The binder, an antibody Fv, covers a helical face of Cmr5, a CRISPR type III-B protein from Chloroflexota, along with an adjoining loop. This surface mixes small hydrophobic patches with charged and amide side chains.

Target: MSRQRTLEQMRAAAAWECVSTVKGRSYEKEYRALVTGAPADIQSNGLGQTLAFWNAKGKPKSGGDNAHAQLLRHTQVWLCQRLGLAANRDILEWIAKEADTNGYRRATAEAIGFLGWLKRFAEAELKEPDTGGEQA

Starting binder: VH: QVQLVQSGAEVKKPGSSVKVSCKASGGTFINYYIHWVRQAPGQGLEYLGYILLFEGRANYNEKFKGRVTITADKSTSTAYMELSSLRSEDTAVYYCARIYNYYDPSASDYWGQGTMVTVSS VL: DVVMTQSPLSLPVTLGQPASISCRSSQSLQWYSPFNSLYWFQQRPGQSPRRLIYKTSDRDSGVPDRFSGSGSGTDFTLKISRVEAEDVGVYYCMQDYYAPLTFGQGTKLEIK

Backbone model:
């Protein structure tokens, strides 16, 4: 009899889908570089500052996506699912207007857990950036 | 080629329950959101809730909380919507759909063919 | 719940003429992020709904370029530059920014 999926299985499944949507895109290498540093960026600068930075860099002139916008989208969808928000809810609005200390802490943990898997799959499946390694 | 096939029409008495199935085929089922939407005769679309097939976790429109139950069977790739304590105003066509892929917005939507549920004494 | 209000509810149009449908949300569907949460659906007589527009202005594959979406915040518009006979049906806006997802009342487009 099937049981509820573990949180780790759900993180891995979501991360795999995210990497699959990025593979072959023009921003593939930059996305890999960003996600490689993403868990550490959140640990060092906090969730809100990191997401706000991605949002600022992710504002394209056209309707197309870039690496920052996609990483923000992927992280936001995951967080909204875990927090019970609508999946397209602006996570930065939620952080600014609704999150209490426990909610923010939970969101931070959820982001780090998901991004750890995203990093693993990005490093396995996406092309290396031109800088030849880990980026900060 | 994602396809959603729903169970057949049902006629029910007030106070009973109905369970509509929605079988998904084609494509990958990881992170599939299956939404449930109904449409009373001559009226607009009304949202009931969703389930994520892989995870099995449902989310409900509060209007129907307590009467609607959305479940999934990953082994058969089938979602179910059960509505209890039926009333005449629950007479509607019930749709299952993948309205939006939140990780890839450009992916197409897919709708089931609809299931007519008629509640009459 | 976010209330989506469409106008007009009935839209008779002469073939070849433009049509415009308004959708207003009771709350802003945008704050800081570049992501938009507004959709337009078409339901032809006797059929399931079909998505036309996602992200406020992005057309789905196979949707003719005579359909365009625009708007931000609380005010959104679907335009048909030249109405054709196949455009007959009911059009719905939908938001998924706030749970639960909500639809407008629908706009019935008919040929005069």
């Amino acid at each position: 009899m099937s049981r509820q999926r573990t949180l780790e299985q759900m993180r891995a499944a979501a991360a795999w889908e995210c990497v699959s949507t990025v593979k072959g895109r023009s921003y593939e290498k930059e996305y890999r570089a960003l996600v490689t540093g993403a868990p550490a960026d959140i640990q060092s600068n906090g969730l809100g500052q990191t997401l706000a930075f991605w949002n600022a860099k992710g504002k394209p002139k056209s309707g197309g996506d870039n690496a920052h916008a996609q990483l923000l989208r992927h992280t936001q969808v995951w967080l909204c699912q875990r927090l019970g928000l609508a999946a397209n809810r602006d996570i930065l609005e939620w952080i600014a207007k609704e999150a209490d200390t426990n909610g923010y802490r939970r969101a931070t943990a959820e982001a780090i857990g998901f991004l750890g898997w995203l990093k693993r799959f990005a490093e396995a499946e996406l092309k290396e950036p031109d800088t030849g390694g880990e980026q900060a | 080629q994602v396809q959603l096939v729903q169970s057949g029409a049902e006629v029910k008495k007030p106070g009973s329950s109905v369970k509509v199935s929605c079988k998904a085929s084609g494509g990958t089922f990881i992170n599939y959101y299956i939404h449930w939407v109904r449409q009373a005769p001559g009226q607009g679309l009304e949202y009931l809730g969703y389930i994520l097939l892989f995870e099995g976790r449902a989310n409900y429109n509060e209007k129907f909380k307590g009467r609607v139950t959305i479940t999934a069977d990953k082994s058969t790739s089938t979602a179910y919507m059960e509505l209890s304590s039926l009333r005449s105003e629950d007479t509607a066509v019930y749709y299952c759909a993948r309205i939006y892929n939140y990780y890839d917005p450009s992916a197409s939507d897919y709708w089931g063919q609809g299931t007519m549920v008629t509640v009459s004494s | 719940d976010v209330v989506m209000t469409q106008s007009p509810l009935s839209l008779p149009v002469t073939l070849g003429q433009p049509a415009s449908i308004s959708c207003r949300s009771s709350q802003s569907l945008q704050w800081y992020s570049p992501f938009n949460s507004l959709y337009w659906f078409q339901q032809r007589p006797g059929q399931s709904p079909r998505r036309l527009i996602y992200k406020t202005s992005d057309r789905d594959s196979g949707v003719p370029d005579r359909f365009s979406g625009s708007g931000s915040g609380t005010d959104f518009t679907l335009k048909i530059s030249r109405v054709e006979a196949e455009d007959v049906g009911v059009y719905y806006c939908m938001q998924d920014y706030y749970a639960p997802l909500t639809f407008g009342q629908g706009t019935k487009l008919e040929i005069k």

All structures and binding effects here are model predictions, not experimental results. HC and LC mark the binder's heavy and light chains, each numbered sequentially rather than by an antibody scheme. Residues without a chain label belong to the target. Each mutant is made from the current lead, initially the starting binder, and compared with it.

## Mutant 1

Q: HC Pro105 rests on Arg73, while LC Tyr32 touches Asn55, Asp90 and Leu92. Does HC p.Pro105Ala + LC p.Tyr32His improve complementarity?

A: No, predicted binding worsens. The alanine only grazes Arg73, and the histidine holds only Asp90. Losing the proline's rigid ring may contribute, though the swaps are not separated.

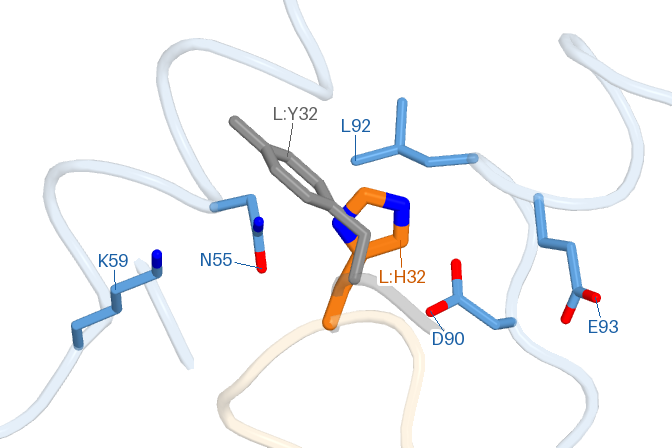
LC p.Tyr32His near Asn55, Asp90 and Leu92, with the old side chain gray, the new one orange and target residues blue. Dashes in these pictures mark polar contacts in a single prediction; the text follows the consensus of the predictions, so the two can differ.

## Mutant 2

Q: Neither HC Ser106 nor LC Asn36 touches the target consistently. Would you expect HC p.Ser106Asn + LC p.Asn36Gly to destabilise the complex?

A: No, the modelled complex is likely stabilised, and this becomes the current lead. The glycine backbone hydrogen-bonds to Asn88, and LC Phe35 reaches Ala69, while HC Asn106 stays unengaged. Glycine's flexibility may help its loop settle against the target.

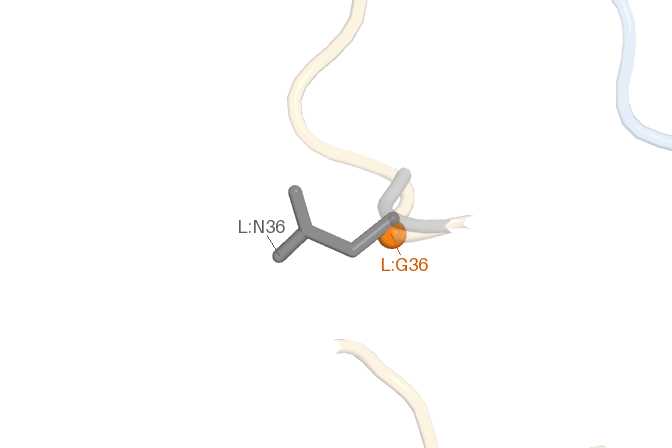
LC p.Asn36Gly, with no target residue close enough to draw.

## Mutant 3

Q: In the first HC loop, HC Ile30 lies against Ala13 and Glu17, and HC Asn31 against Ala14. Which way does HC p.Ile30Leu + HC p.Asn31Phe shift predicted affinity?

A: Downward; predicted affinity drops. Phenylalanine takes over Ala13 and Glu17, but leucine disengages and neither covers Ala14. The new shapes probably fit this helix less well.

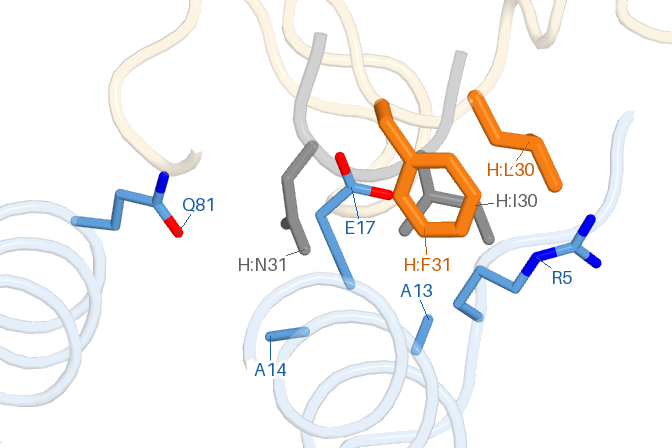
HC p.Ile30Leu + HC p.Asn31Phe near Ala13, Ala14 and Glu17.

## Mutant 4

Q: LC Trp31 spans Asp90, Leu92, Glu93, Ala96 and Lys97, and LC Ser33 holds Asp90. Does LC p.Trp31Leu + LC p.Ser33Asn retain, exceed or fall short of the current lead's predicted binding?

A: It is predicted to fall far short. Asparagine adds hydrogen bonds to Gln76 and Asp90, but leucine reaches only Glu93. Those bonds apparently cannot replace the broad indole surface.

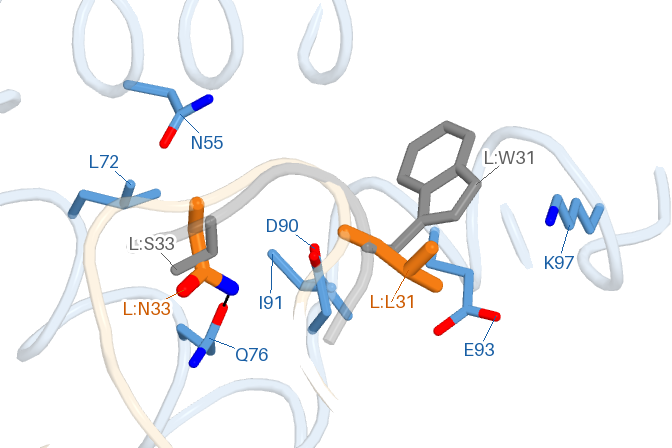
LC p.Trp31Leu + LC p.Ser33Asn near Gln76, Asp90, Glu93 and Lys97.

## Mutant 5

Q: LC Ser33 bonds to Asp90 through its backbone, and LC Ser37 sits against Asn88. Is binding diminished in LC p.Ser33Gly + LC p.Ser37Asp?

A: Yes, predicted binding is greatly diminished. Both contacts vanish and the binder shifts, gaining HC hydrogen bonds but losing packing elsewhere. The serines may help align the first LC loop with the target's loop.

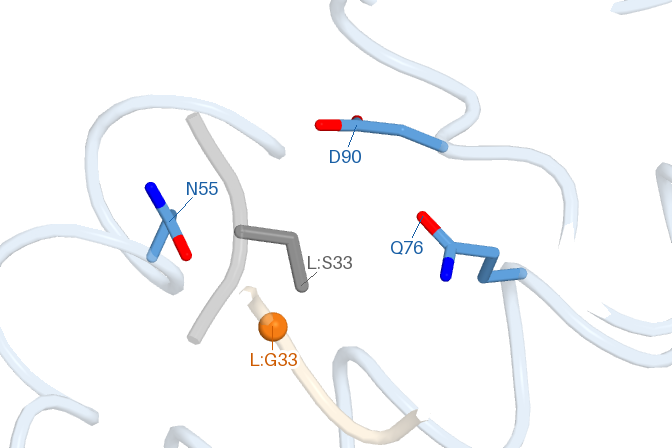
LC p.Ser33Gly near Asn55, Gln76 and Asp90.

## Mutant 6

Q: HC Glu55 touches Met10 and forms a salt bridge with Arg82; HC Asp104 does likewise with Thr21 and Arg25. Does HC p.Glu55Asp + HC p.Asp104Ala improve complementarity?

A: No, computed binding worsens. The shorter aspartate keeps Met10 but misses Arg82, and alanine cannot pair with Arg25. Losing one or both salt bridges plausibly explains the decline.

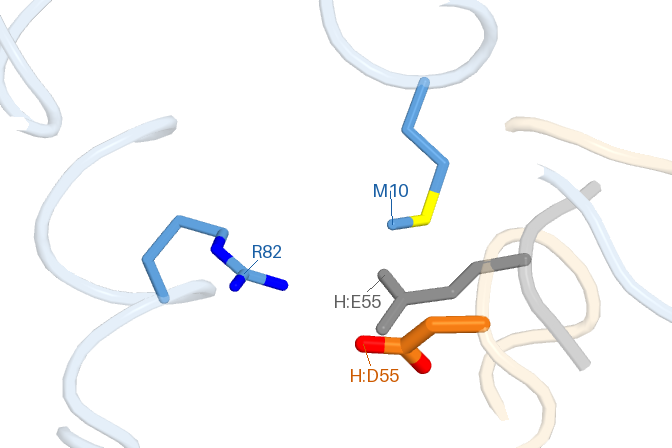
HC p.Glu55Asp near Met10 and Arg82.

## Mutant 7

Q: HC Glu55 pairs with Arg82, and LC Tyr32 lies on Ala52, Asn55 and Leu92. Would you expect HC p.Glu55Asp + LC p.Tyr32Ser to destabilise the complex?

A: No, predicted stability stays about the same, and the swaps are not kept. The Arg82 bridge breaks again, while serine hydrogen-bonds to Asn55 and Asp90, and through its backbone to Lys59. Either the bridge and ring are dispensable, or these bonds compensate.

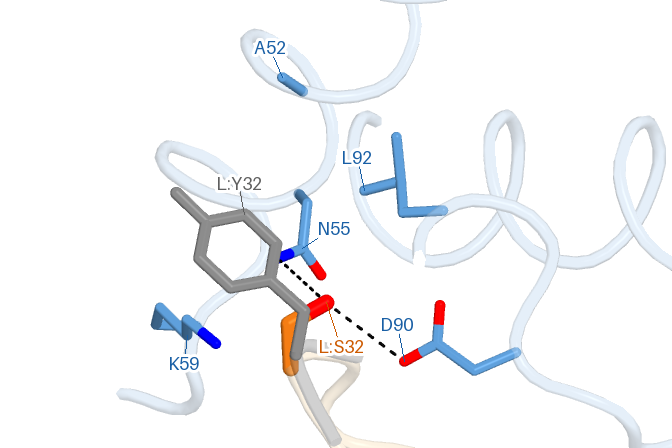
LC p.Tyr32Ser near Asn55, Lys59 and Asp90.

## Mutant 8

Q: HC Tyr33 bonds to Gln81 and touches Ala87, while HC Tyr103 nestles among Glu17, Cys18, His74 and Val77. Which way does HC p.Tyr33Leu + HC p.Tyr103His shift predicted affinity?

A: Downward; predicted affinity drops sharply. Histidine keeps its neighbours and adds a bond to Glu17, but leucine loses contact. HC Phe54 also leaves Met10, and HC Glu55 leaves Arg82, suggesting a disturbance that spreads to the second HC loop.

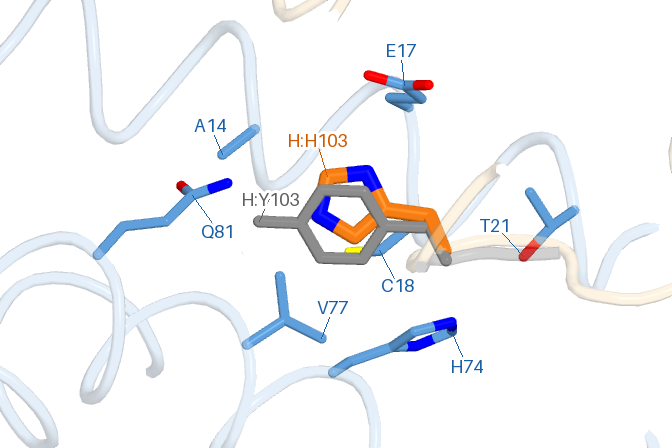
HC p.Tyr103His near Glu17, Cys18, His74 and Val77.

## Mutant 9

Q: LC Pro34 brushes Asn55, and LC Ser37 meets Asn88. Does LC p.Pro34Leu + LC p.Ser37Gln retain, exceed or fall short of the current lead's predicted binding?

A: It falls short in the model. Leucine reaches Gly58, Lys59 and Ala69, but glutamine leaves Asn88 and LC Trp31 loses Leu92. The loop may depend on proline's stiffness or serine's small size.

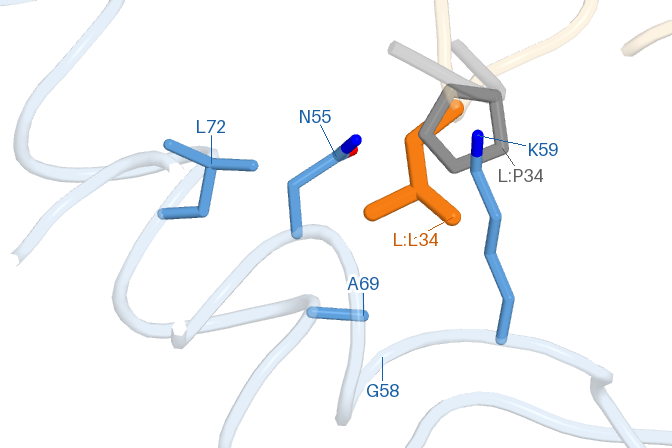
LC p.Pro34Leu near Gly58, Lys59 and Ala69.

## Mutant 10

Q: In the chains' third loops, HC Tyr102 covers Val77, Ala87 and Asn88, and LC Ala99 skims Ala86. Is binding diminished in HC p.Tyr102Pro + LC p.Ala99Leu?

A: No, predicted binding is enhanced, and both swaps join the current lead. Proline keeps Val77 and Ala87 and accepts a backbone hydrogen bond from Arg73. Leucine covers Leu85 and Ala86, while HC Ile30 and HC Asn31 gain Met10. A stiffer loop and added hydrophobic contact may both help.

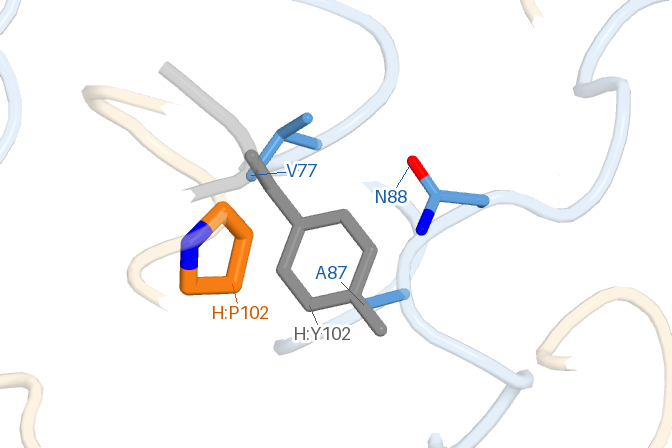
HC p.Tyr102Pro near Val77, Ala87 and Asn88.

## Mutant 11

Q: LC Gly36 now only brushes Asn88, and LC Leu99 rests on Leu85 and Ala86. Does LC p.Gly36Asn + LC p.Leu99Ala improve complementarity?

A: No, predicted binding worsens with these starting residues restored. Asparagine also just brushes Asn88, while alanine loses Leu85 and scarcely reaches Ala86. At least one of the earlier LC swaps therefore seems useful, with the contacts pointing toward leucine.

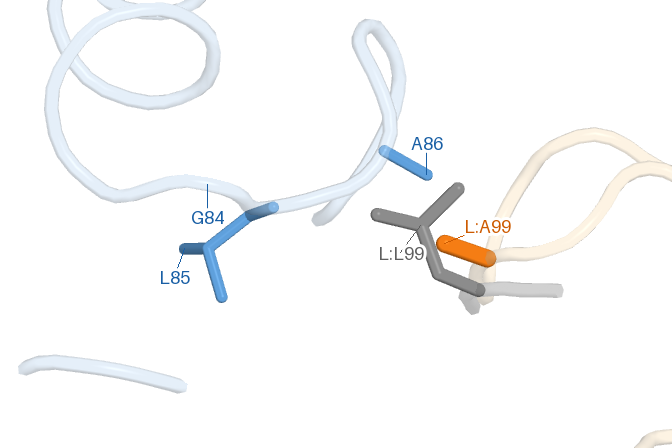
LC p.Leu99Ala near Gly84, Leu85 and Ala86.

## Mutant 12

Q: HC Tyr33 now hardly reaches Gln81, while LC Phe35 covers Ala69, Leu72 and Arg73. Would you expect HC p.Tyr33Arg + LC p.Phe35Gly to destabilise the complex?

A: No, modelled stability is about the same, and the current lead stays. Arginine bonds to the Leu85 backbone and touches Ala87, whereas glycine gives up the ring's contacts. The gain may offset the loss, or neither may matter much.

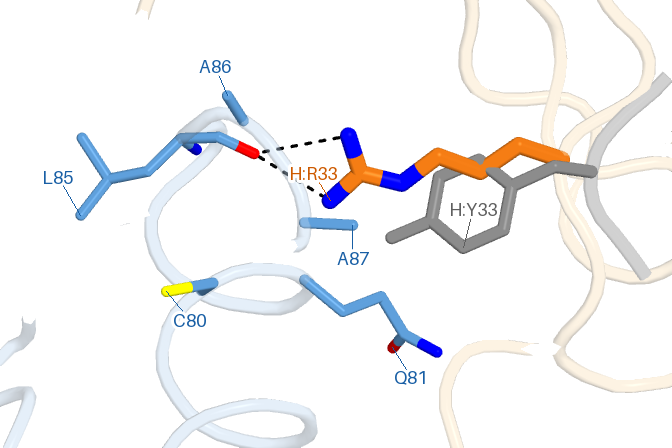
HC p.Tyr33Arg near Gln81, Leu85 and Ala87.

## Mutant 13

Q: LC Phe35 lies on Ala69, Leu72 and Arg73, and LC Tyr98 on Arg89. Which way does LC p.Phe35Tyr + LC p.Tyr98Glu shift predicted affinity?

A: Neither way; predicted affinity is essentially unchanged, and the swaps are not kept. Tyrosine trades Leu72 for hydrogen bonds to Gln70 and the Ala69 backbone. Glutamate forms a salt bridge with Arg89 but approaches the target's own Glu98, so attraction and repulsion may cancel.

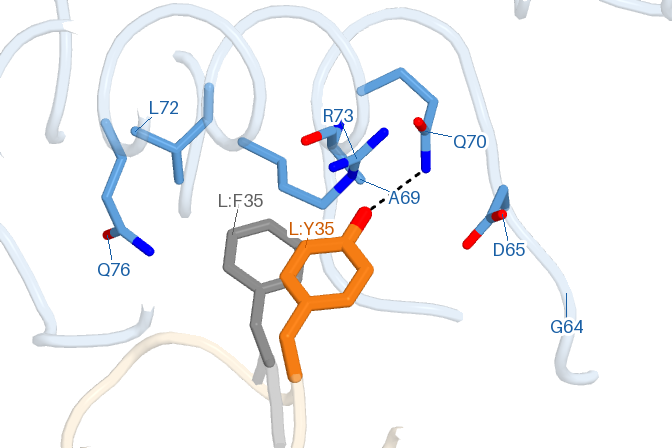
LC p.Phe35Tyr near Ala69, Gln70, Leu72 and Arg73.

## Mutant 14

Q: LC Tyr32 touches Leu92 and bonds to Asp90 through its backbone; LC Leu99 covers Leu85 and Ala86. Does LC p.Tyr32Asn + LC p.Leu99Val retain, exceed or fall short of the current lead's predicted binding?

A: It retains the predicted binding without replacing the current lead. Asparagine keeps the backbone bond and exchanges Leu92 for a bond to Lys59. Valine still covers Ala86, which may be enough hydrophobic contact here.

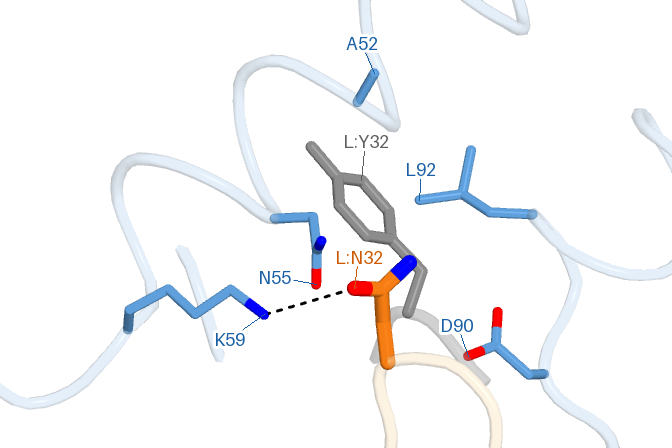
LC p.Tyr32Asn near Lys59, Asp90 and Leu92.

## Mutant 15

Q: HC Phe54 lies along Thr6, Gln9 and Met10, and HC Arg57 bonds to the Gln81 backbone beside the like-charged Arg82. Is binding diminished in HC p.Phe54Leu + HC p.Arg57Asp?

A: Yes, predicted binding is diminished. Leucine keeps only Met10, aspartate finds no lasting partner, and the first HC loop lets go of Met10. These losses probably outweigh any relief of charge repulsion.

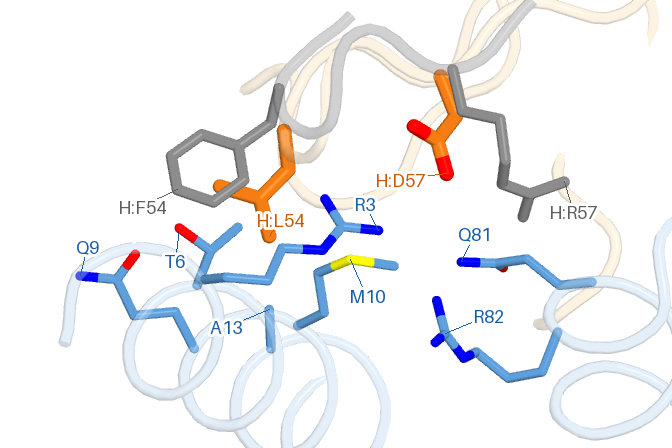
HC p.Phe54Leu + HC p.Arg57Asp near Thr6, Gln9, Met10, Gln81 and Arg82.

## What the predictions favor

The best design is mutant 10, carrying HC p.Tyr102Pro + HC p.Ser106Asn + LC p.Asn36Gly + LC p.Ala99Leu. It is predicted to bind far better than the starting binder, with a confidently modelled interface.

Final binder: VH: QVQLVQSGAEVKKPGSSVKVSCKASGGTFINYYIHWVRQAPGQGLEYLGYILLFEGRANYNEKFKGRVTITADKSTSTAYMELSSLRSEDTAVYYCARIYNPYDPNASDYWGQGTMVTVSS VL: DVVMTQSPLSLPVTLGQPASISCRSSQSLQWYSPFGSLYWFQQRPGQSPRRLIYKTSDRDSGVPDRFSGSGSGTDFTLKISRVEAEDVGVYYCMQDYYLPLTFGQGTKLEIK

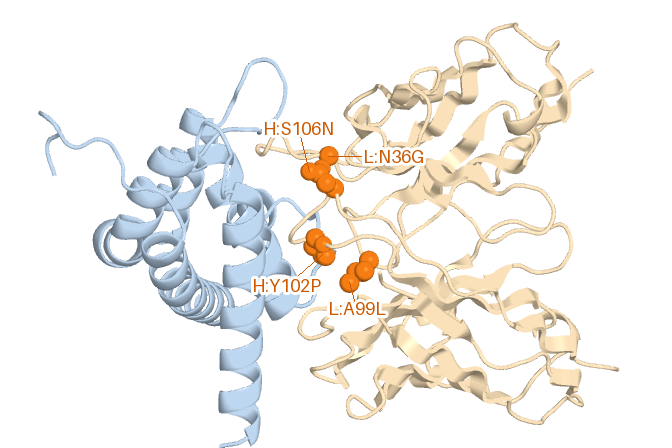
The final complex, with the target pale blue, the binder pale orange and side chains that differ from the start as orange spheres.

On the helices, the predictions favor broad aromatic side chains: LC Trp31 over Leu92, Glu93 and Lys97, HC Phe54 beside Met10, and HC Tyr103 against Cys18 and Val77. Around the target's loop, they favor a small polar LC Ser33 at Asp90 and a branched hydrophobe, leucine or perhaps valine, at LC position 99. LC Tyr39 and LC Asp96, never varied, hydrogen-bond to Asn88. Backbone shape seems to count too, with a rigid HC Pro102 and a flexible LC Gly36.

Because every mutant pairs two swaps, these preferences remain inferences. LC position 32 appears to accept serine or asparagine, and LC positions 35 and 98 also look adaptable. The predictions discourage shrinking the three central aromatics, enlarging LC Ser37, adding bulk at HC position 31, or trimming HC Asp104 or HC Pro105 to alanine. Extra hydrogen bonds do not reliably make up for lost packing.